# Changing a minibinder against a Candolleomyces aberdarensis helicase

The target is a DNA 3'-5' helicase from Candolleomyces aberdarensis, possibly just one domain.

Target sequence: MEFEDLTIPEVLEQIRHLSDDNIQQYYDHLVPIERAPTPEFWRTLDNRNDATLARRLCLLACVASGFSIIPFEFQLTATIALLSGKDSLVDVGTGYGKTWCMILPALLRPNRITLVISPLKRLQVNQVLEFKKFGIRTISINEDTPNKGIVVRAIEFFAITTVQRCIVL

Starting binder sequence: QEKAIVDIRLYFYNENGELIATEEKTVEIPSGQLALVLITVDPKKISEGKVYRIDVVLENRTDAKDGQIFIYIDFKN

Structure prediction before any mutation:
């Protein structure tokens, strides 16, 4: 494949700009079939654009995680719905599966602003560390955070359970 | 089952501290769930300046407190 001598951020940027035709080729080469979405999942997608998007998301996750993570089908579905203008609710029990519903949109569009509102400061700290692990620019904002302006090219995080002001740069 | 009903209000300011856009949305969040929420900003509202600061005001109409909200802000440009 044509990623020789590139850093992970550079590879992610190339995947974001791959043509629809090239996405299939890179997906077939790089995404382990034994961990990939099932054939039934691909049949549920309404159109070619959603299928291309799902493959691009798989490639981004695979590369960002050092090939340790392939998105679950519900994570892909939730991300596709969000990017098509639909809100969604995710109820899968554990925190591992829900966090990737937030990471996938950020991997696809690193210059969009996203906000995570969590009820506990402890969750906020863990999520910031996890997002940074996958190369997503993240800060936490809570009642203890100094009030200062920050310009962010990627995702901004904070945990609040009450009316609160968020500063995003 | 308990459900939070949260009003989300975003205030967008330029580098001069001038308010250039507002957006609002109400979401229902069942206990323990994650709401993935898209908020779209009209590009006409922000053409006067680049966004420097976003203030987020949340108003929970209920006593339910344990859901999470992920807000994806789309500037439609």
């Amino acid at each position: 494949m044509e990623f020789e001598d590139l850093t992970i951020p550079e590879v992610l940027e190339q995947i974001r700009h791959l043509s629809d035709d090239n996405i299939q080729q890179y997906y077939d080469h790089l995404v382990p079939i034994e961990r990939a979405p099932t054939p039934e999942f691909w049949r549920t997608l309404d159109n070619r654009n959603d299928a291309t998007l799902a493959r691009r998301l798989c490639l981004l996750a695979c590369v960002a995680s050092g090939f340790s993570i392939i998105p679950f089908e519900f994570q892909l579905t939730a991300t596709i719905a969000l990017l098509s203008g639909k809100d969604s609710l995710v109820d899968v029990g554990t925190g591992y599966g829900k966090t990737w519903c937030m990471i996938l949109p950020a991997l696809l569009r690193p210059n969009r602003i996203t906000l995570v509102i969590s009820p506990l400061k402890r969750l906020q700290v863990n999520q910031v560390l996890e997002f940074k692990k996958f190369g997503i620019r993240t800060i936490s904002i809570n009642e203890d955070t100094p009030n200062k302006g920050i310009v962010v090219r990627a995702i901004e995080f904070f945990a609040i359970t009450t009316v609160q002001r968020c500063i995003v740069l | 089952q308990e459900k939070a009903i949260v009003d989300i209000r975003l205030y967008f300011y330029n580098e001069n501290g001038e308010l250039i856009a507002t957006e609002e949305k109400t979401v229902e969040i069942p206990s323990g769930q994650l709401a993935l929420v898209l908020i779209t900003v009209d590009p006409k509202k922000i053409s006067e300046g680049k966004v420097y600061r976003i203030d987020v005001v949340l108003e929970n109409r209920t006593d339910a407190k344990d859901g999470q909200i992920f807000i994806y802000i789309d500037f439609k440009n």

All structures here are models, and the effects on binding are estimates that no experiment has tested.

## Step 1: L to K at position 36, Y to D at position 72

In the parent (the best design so far), binder L36 packs against target A78, V90 and C101, and Y72 against L82, L83, P105, R112 and T114. What happens when both become charged?

Prediction: Computed binding is about unchanged, and the parent stays. The binder shifts, K36 hydrogen-bonds to the target backbone, and D72 forms salt bridges with target R109 and R112. These gains may offset lost packing.

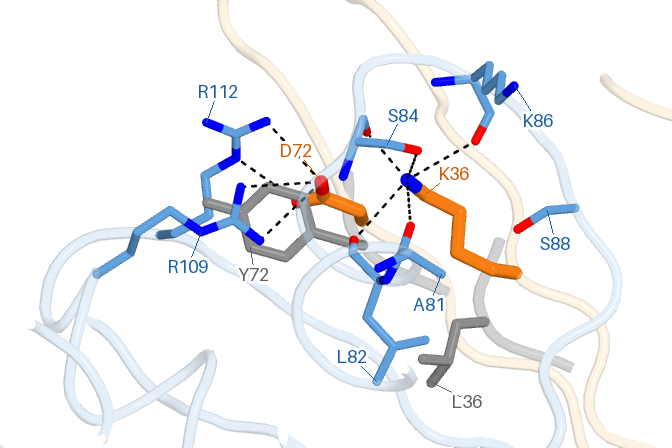
Binder K36 and D72 (orange) replacing L and Y (gray), with target residues including L82, K86, R109 and R112 (blue). Dashes in these pictures mark polar contacts in a single prediction; a bond that most other predictions lack is treated as absent in the text.

## Step 2: L to M at position 36, L to V at position 58

Binder L36 lies against target A78, V90 and C101, while L58, on another strand, touches I117 and I160. Does a different hydrophobic pair matter?

Prediction: The modelled interaction gets stronger, and both changes carry forward. M36 packs against target L82 and C101, and V58 keeps I117. Flexible methionine may fit better, but neither change is tested alone.

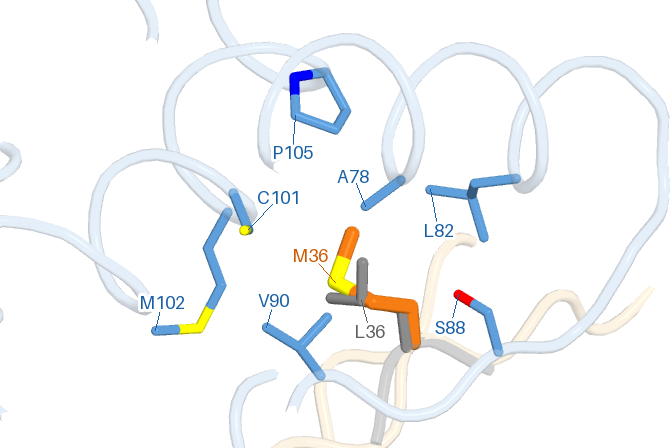
Binder M36 replacing L, near target A78, L82, V90 and C101.

## Step 3: K to G at position 65, G to L at position 67, F to P at position 70

Binder loop residues K65 and G67 graze target P119. F70, on a strand, rests against target L82, M102, P105 and T114. How does the binder respond?

Prediction: Computed binding goes down sharply, with no reliable placement on the target. Proline removes the aromatic ring and probably distorts a strand that pairs with the target, though the loop changes may contribute.

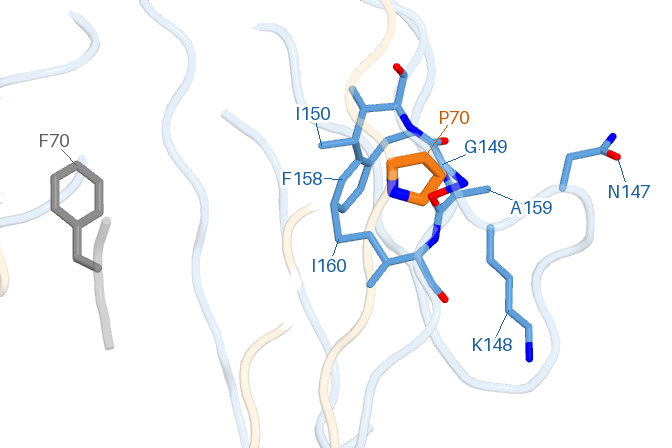
Binder P70 replacing F, overlaid on the parent's pose, with target I150, F158 and I160.

## Step 4: M to K at position 36, V to P at position 51

Binder M36 contacts target L82 and C101, and loop residue V51 brushes V152 and R153. What do lysine and proline do here?

Prediction: The modelled interaction gets much weaker. K36 hydrogen-bonds to target T79 and the C101 backbone, while P51 makes no lasting contact. Burying a charge may be costly, although the variant in step 1, with K36 placed differently, holds level.

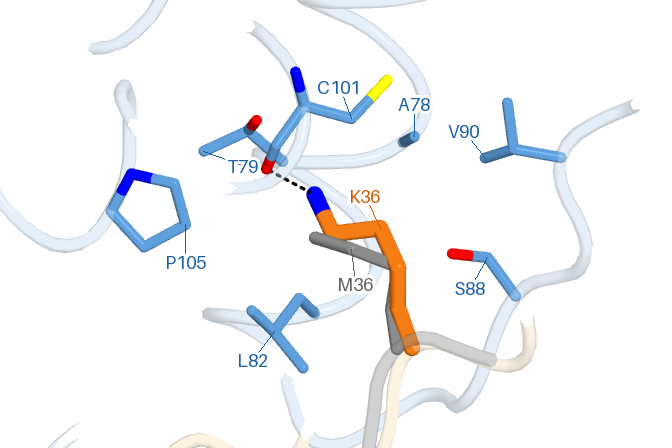
Binder K36 replacing M, near target T79, V90 and C101.

## Step 5: M to Q at position 36, D to A at position 55, I to Q at position 73

Binder M36 packs against target L82 and C101, and I73 against I113 and L115. D55 has no regular partner. How do glutamines fare at these contacts?

Prediction: Computed binding goes down steeply, and the binder finds no dependable position. Polar amides plausibly suit these hydrophobic surfaces poorly, but the changes cannot be separated.

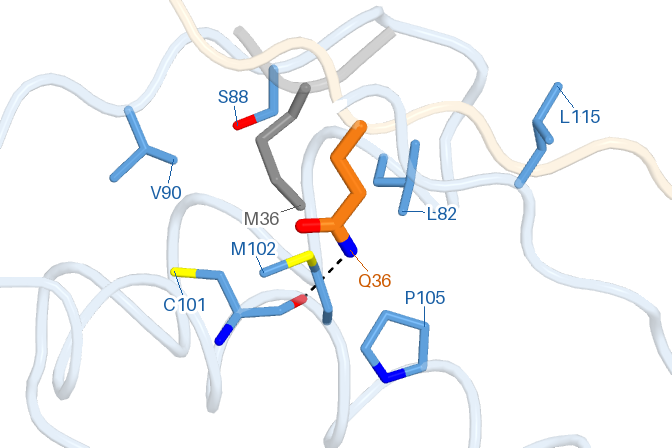
Binder Q36 replacing M, with target L82, V90 and C101.

## Step 6: L to R at position 38, D to P at position 66, Y to D at position 72

Binder L38 makes a backbone hydrogen bond to target D87, and D66 skims P119. Y72 covers target L82, L83, P105, R112 and T114 and hydrogen-bonds to R109. What follows from rearranging the charges?

Prediction: Computed binding goes up, and all three changes enter the parent. D72 forms salt bridges with target R109 and R112. R38 adds a hydrogen bond to the L82 backbone, despite lying near those same arginines, and P66 still only skims P119. Charge pairing may help, but D72 also appears in the level result of step 1 and cannot take sole credit.

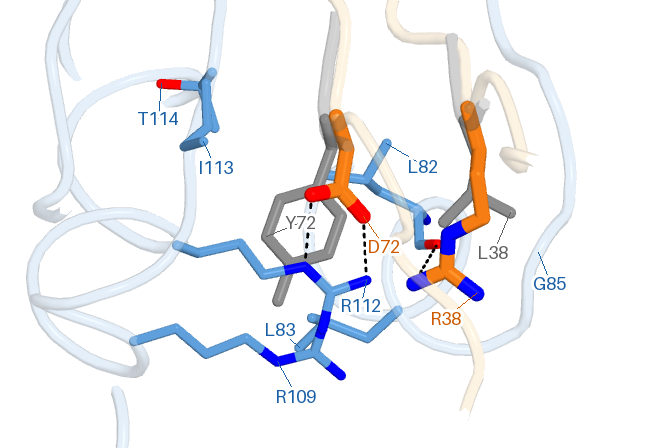
Binder D72 and R38 replacing Y and L, near target L82, R109 and R112.

## Step 7: V to S at position 37, Y to F at position 52, I to L at position 73

Binder V37 touches target D87, Y52 has no steady partner, and I73 packs against L115 while pairing with the I113 backbone. Do these modest changes register?

Prediction: The modelled interaction stays about the same, so the parent remains. S37 hydrogen-bonds to target D87, F52 pairs with the V152 backbone, and L73 packs against I113 and L115. Packing lost elsewhere may cancel these gains.

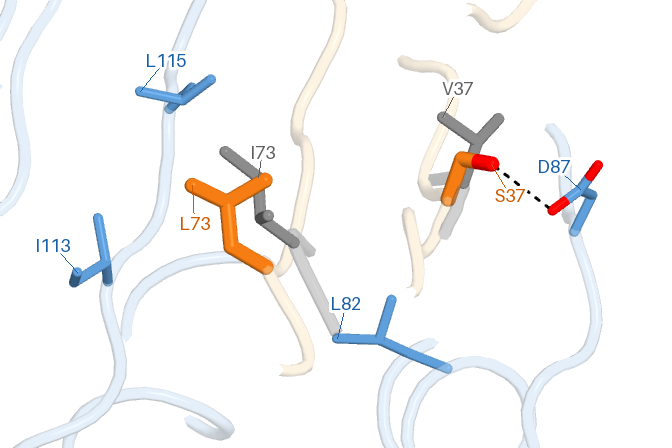
Binder L73 and S37 replacing I and V, near target D87, I113 and L115.

## Step 8: L to Y at position 10, L to F at position 34, M to F at position 36

Binder L10 grazes target L115, L34 lies against K98 and M102, and M36 against A78, L82 and C101. What effect do aromatic rings have?

Prediction: A large loss follows in computed binding. Y10 makes no steady contact, while F34 and F36 both reach target V90 and M102. Neighbouring rings may crowd the site, since binder G32 loses its hydrogen bond to target K98.

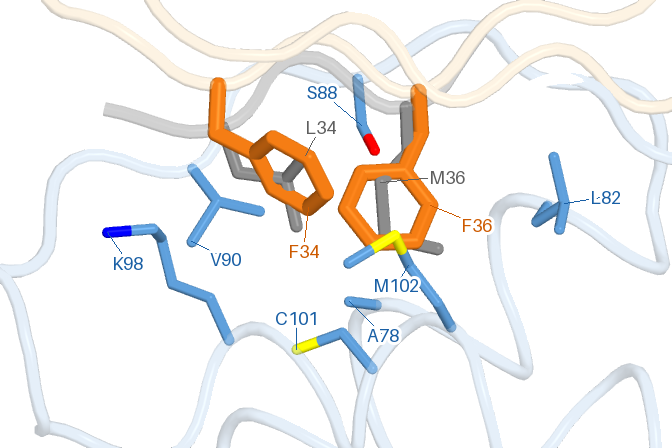
Binder F36 and F34 replacing M and L, near target V90, K98 and M102.

## Step 9: K to Q at position 25, R to A at position 38, F to I at position 70

Binder K25 forms a salt bridge with target D87, and R38 bonds to the L82 backbone. F70 spans target L82, M102, P105, T114 and V116. What comes of trimming these side chains?

Prediction: The modelled interaction gets weaker. Q25 makes only a hydrogen bond to target D87, A38 loses the L82 bond, and I70 touches just C101 and M102. Any of these losses could contribute.

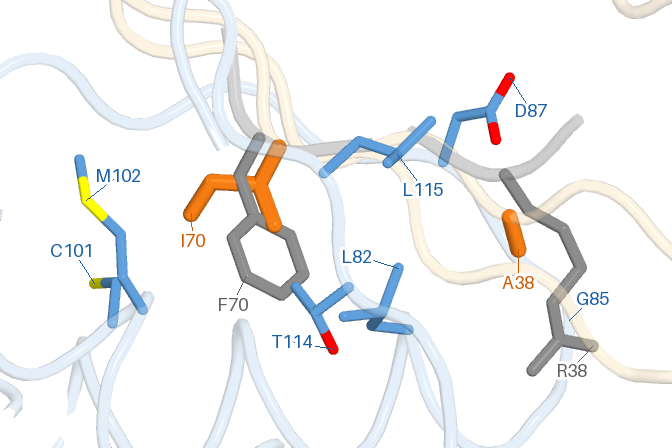
Binder I70 and A38 replacing F and R, near target G85, D87, C101 and M102.

## Step 10: E to K at position 2, F to L at position 70

Binder E2 has no steady target contact, whereas F70 fills the patch around target L82 and M102. Does that patch need a ring?

Prediction: Computed binding holds roughly level, and the parent stays. K2 also lacks a partner. L70 keeps target L82, M102, T114 and V116, missing only P105, which suggests that hydrophobic fit matters more than aromaticity.

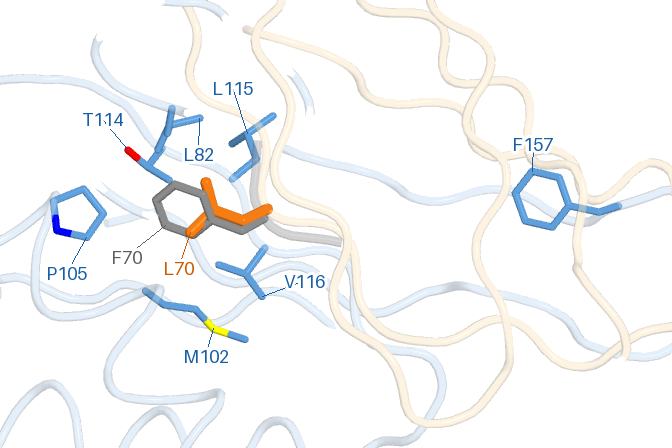
Binder L70 replacing F, near target L82, M102, T114 and V116.

## Step 11: M to Y at position 36, I to Q at position 69, F to Y at position 70

Binder M36 and F70 both touch target L82, and I69 pairs with the I117 backbone. How does the interface take added polar groups?

Prediction: The modelled interaction gets far weaker, and the binder shifts. Y36 hydrogen-bonds to the target C101 backbone, Q69 keeps its pairing, and Y70 retains the old ring's contacts. The tyrosines may need extra room, disturbing packing elsewhere against target I113 and I117.

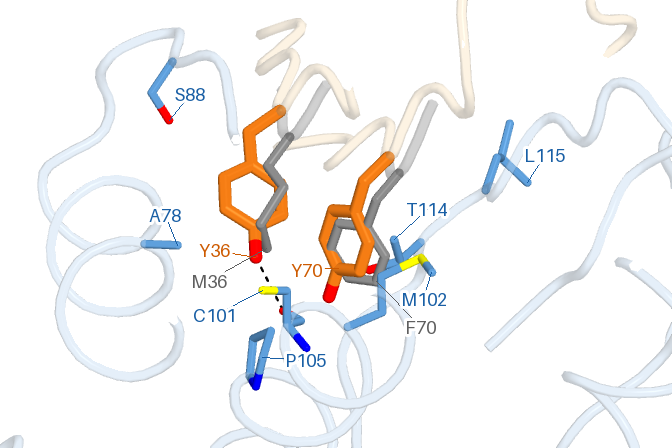
Binder Y36 and Y70 replacing M and F, near target A78, C101, M102 and P105.

## Step 12: V to S at position 37, Y to F at position 52

Binder V37 rests against target D87, and Y52 lacks a steady contact. What does this pair do with I73 left in place?

Prediction: There is no clear change in computed binding, and neither change is kept. S37 bonds to target D87, and F52 and the nearby loop pair with the V152 and A154 backbone. Binder D72 loses its bridge to target R109, perhaps offsetting this.

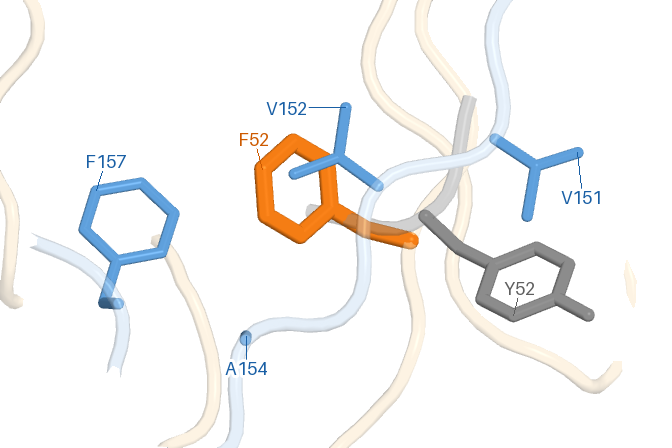
Binder F52 replacing Y, near target V152 and A154.

## Step 13: Q to V at position 33, I to W at position 73

Binder loop residue Q33 hydrogen-bonds to target D91, and I73 pairs with I113 and touches L115. How do valine and tryptophan compare?

Prediction: Computed binding goes down. V33 trades the hydrogen bond for packing against target L89. W73 touches I113 and L115 but loses the backbone pairing, so its bulk may be pushing the strands apart.

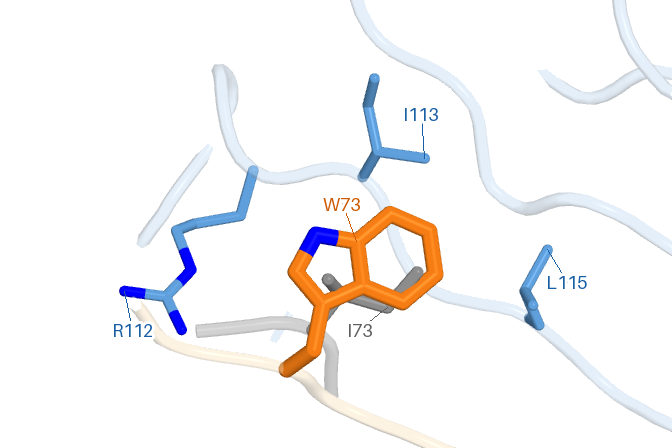
Binder W73 replacing I, near target R112, I113 and L115.

## Step 14: L to Q at position 34, K to A at position 65, F to E at position 70

Binder L34 packs against target K98 and M102, F70 covers the patch around L82 and M102, and K65 has no steady partner. What happens when the two contacts turn polar?

Prediction: The result is a weaker modelled interaction. Q34 bonds to the target K98 backbone but leaves M102, and A65 stays free. E70 touches only M102 and T114, probably leaving an unpaired charge on a hydrophobic surface.

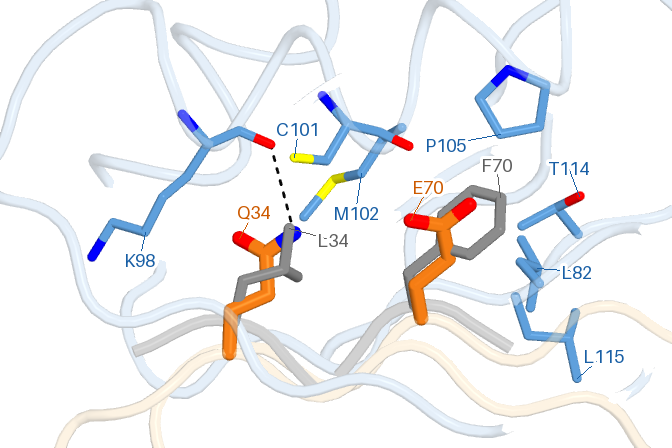
Binder E70 and Q34 replacing F and L, near target K98, M102 and T114.

## Step 15: V to S at position 37, E to K at position 59

Binder V37 contacts target D87, while strand residue E59 has no steady contact. What do a hydroxyl and a reversed charge bring?

Prediction: Computed binding barely moves, and the parent is retained. S37 again hydrogen-bonds to target D87, and K59 finds no partner. The bond may add little because water competes for the same groups.

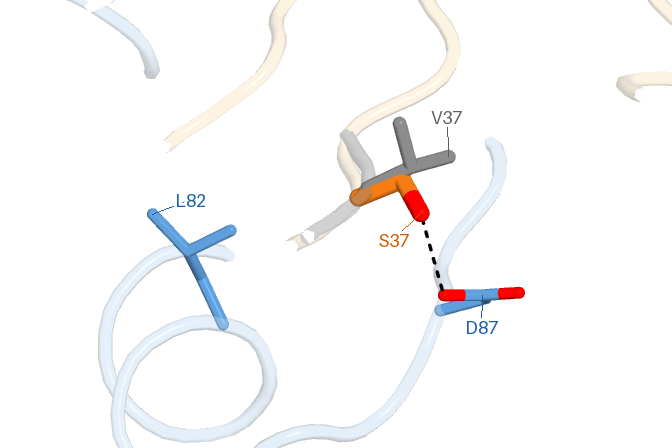
Binder S37 replacing V, near target L82 and D87.

## Step 16: I to A at position 8, L to W at position 34, A to Y at position 35

Binder I8 touches target I117, L34 meets K98 and M102, and A35 brushes S88 and L89. What results from redistributing bulk?

Prediction: The modelled interaction gets much weaker. A8 loses target I117, W34 keeps the old contacts, and Y35 hydrogen-bonds to D87. Binder G32 loses its bond to target K98 and I71 its packing, suggesting that the rings disturb the fit.

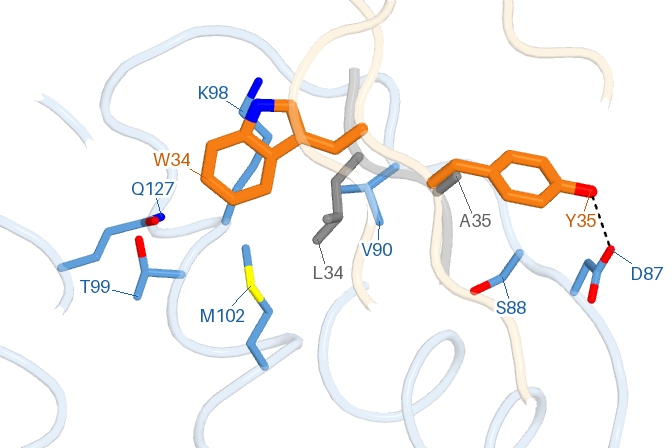
Binder W34 and Y35 replacing L and A, near target D87, K98 and M102.

## Step 17: R to M at position 53, I to Q at position 73, F to Y at position 75

Binder R53 grazes target G149, I73 packs against L115, and loop residue F75 against I113. How does this edge of the interface respond?

Prediction: Down goes computed binding. M53 reaches target V151 and Y75 keeps I113. Q73 retains backbone pairing but loses L115 and the bond to R112, a plausible cost, though not an isolated one.

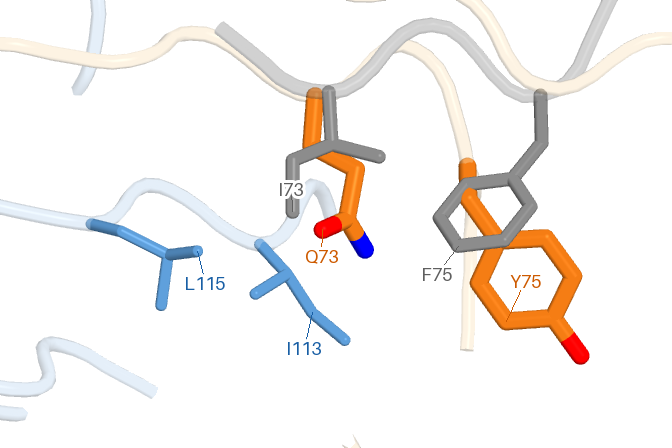
Binder Q73 and Y75 replacing I and F, near target I113 and L115.

## Step 18: Q to A at position 33, I to L at position 73

Binder Q33 hydrogen-bonds to target D91, and I73 lies against L115. What do alanine and leucine make of these sites?

Prediction: The modelled interaction is essentially unchanged, and the parent stays. A33 touches target D91 without the hydrogen bond, while L73 packs against I113 and L115 and keeps its pairing. The D91 bond appears dispensable in this combination.

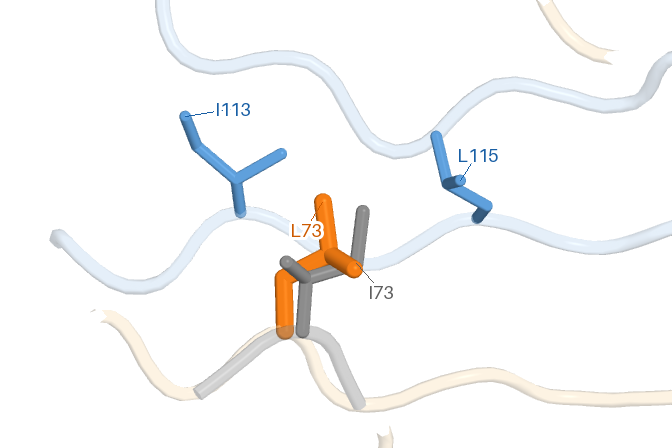
Binder L73 replacing I, near target I113 and L115.

## The final design

The best design is the one from step 6, carrying M36, R38, V58, P66 and D72. Its predicted binding is far stronger than the starting binder's, with a confidently modelled interface.

Final binder sequence: QEKAIVDIRLYFYNENGELIATEEKTVEIPSGQLAMVRITVDPKKISEGKVYRIDVVVENRTDAKPGQIFIDIDFKN

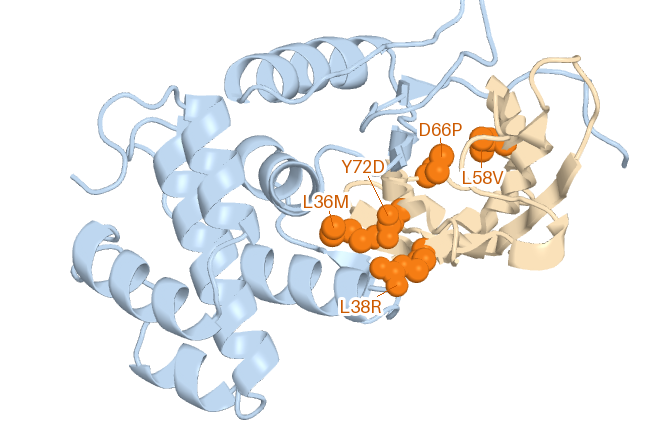
The whole final complex, with the target pale blue, the binder pale orange and the changed side chains as orange spheres.

## What this target wants from a binder

The predictions favor two binder strands that pair with the target's backbone: positions 34 and 36 with target V90 and S88, and positions 69, 71 and 73 with target I117, L115 and I113.

Along these strands, they favor hydrophobic side chains of moderate size: L at 34, M at 36, F or L at 70, and I or L at 73. These cover target A78, L82, C101, M102 and L115. At the rim, the best design sets binder D72 and D74 against target R109 and R112, and binder K25 against target D87, with binder R38 bonding to the target L82 backbone.

The models argue against aromatic rings at binder positions 34 and 36, tryptophan at 73, proline at 70, and most polar replacements at these hydrophobic positions. Those warnings come from combined changes, so individual blame is uncertain. Extra contacts from binder positions 37 and 52 bring no clear predicted gain.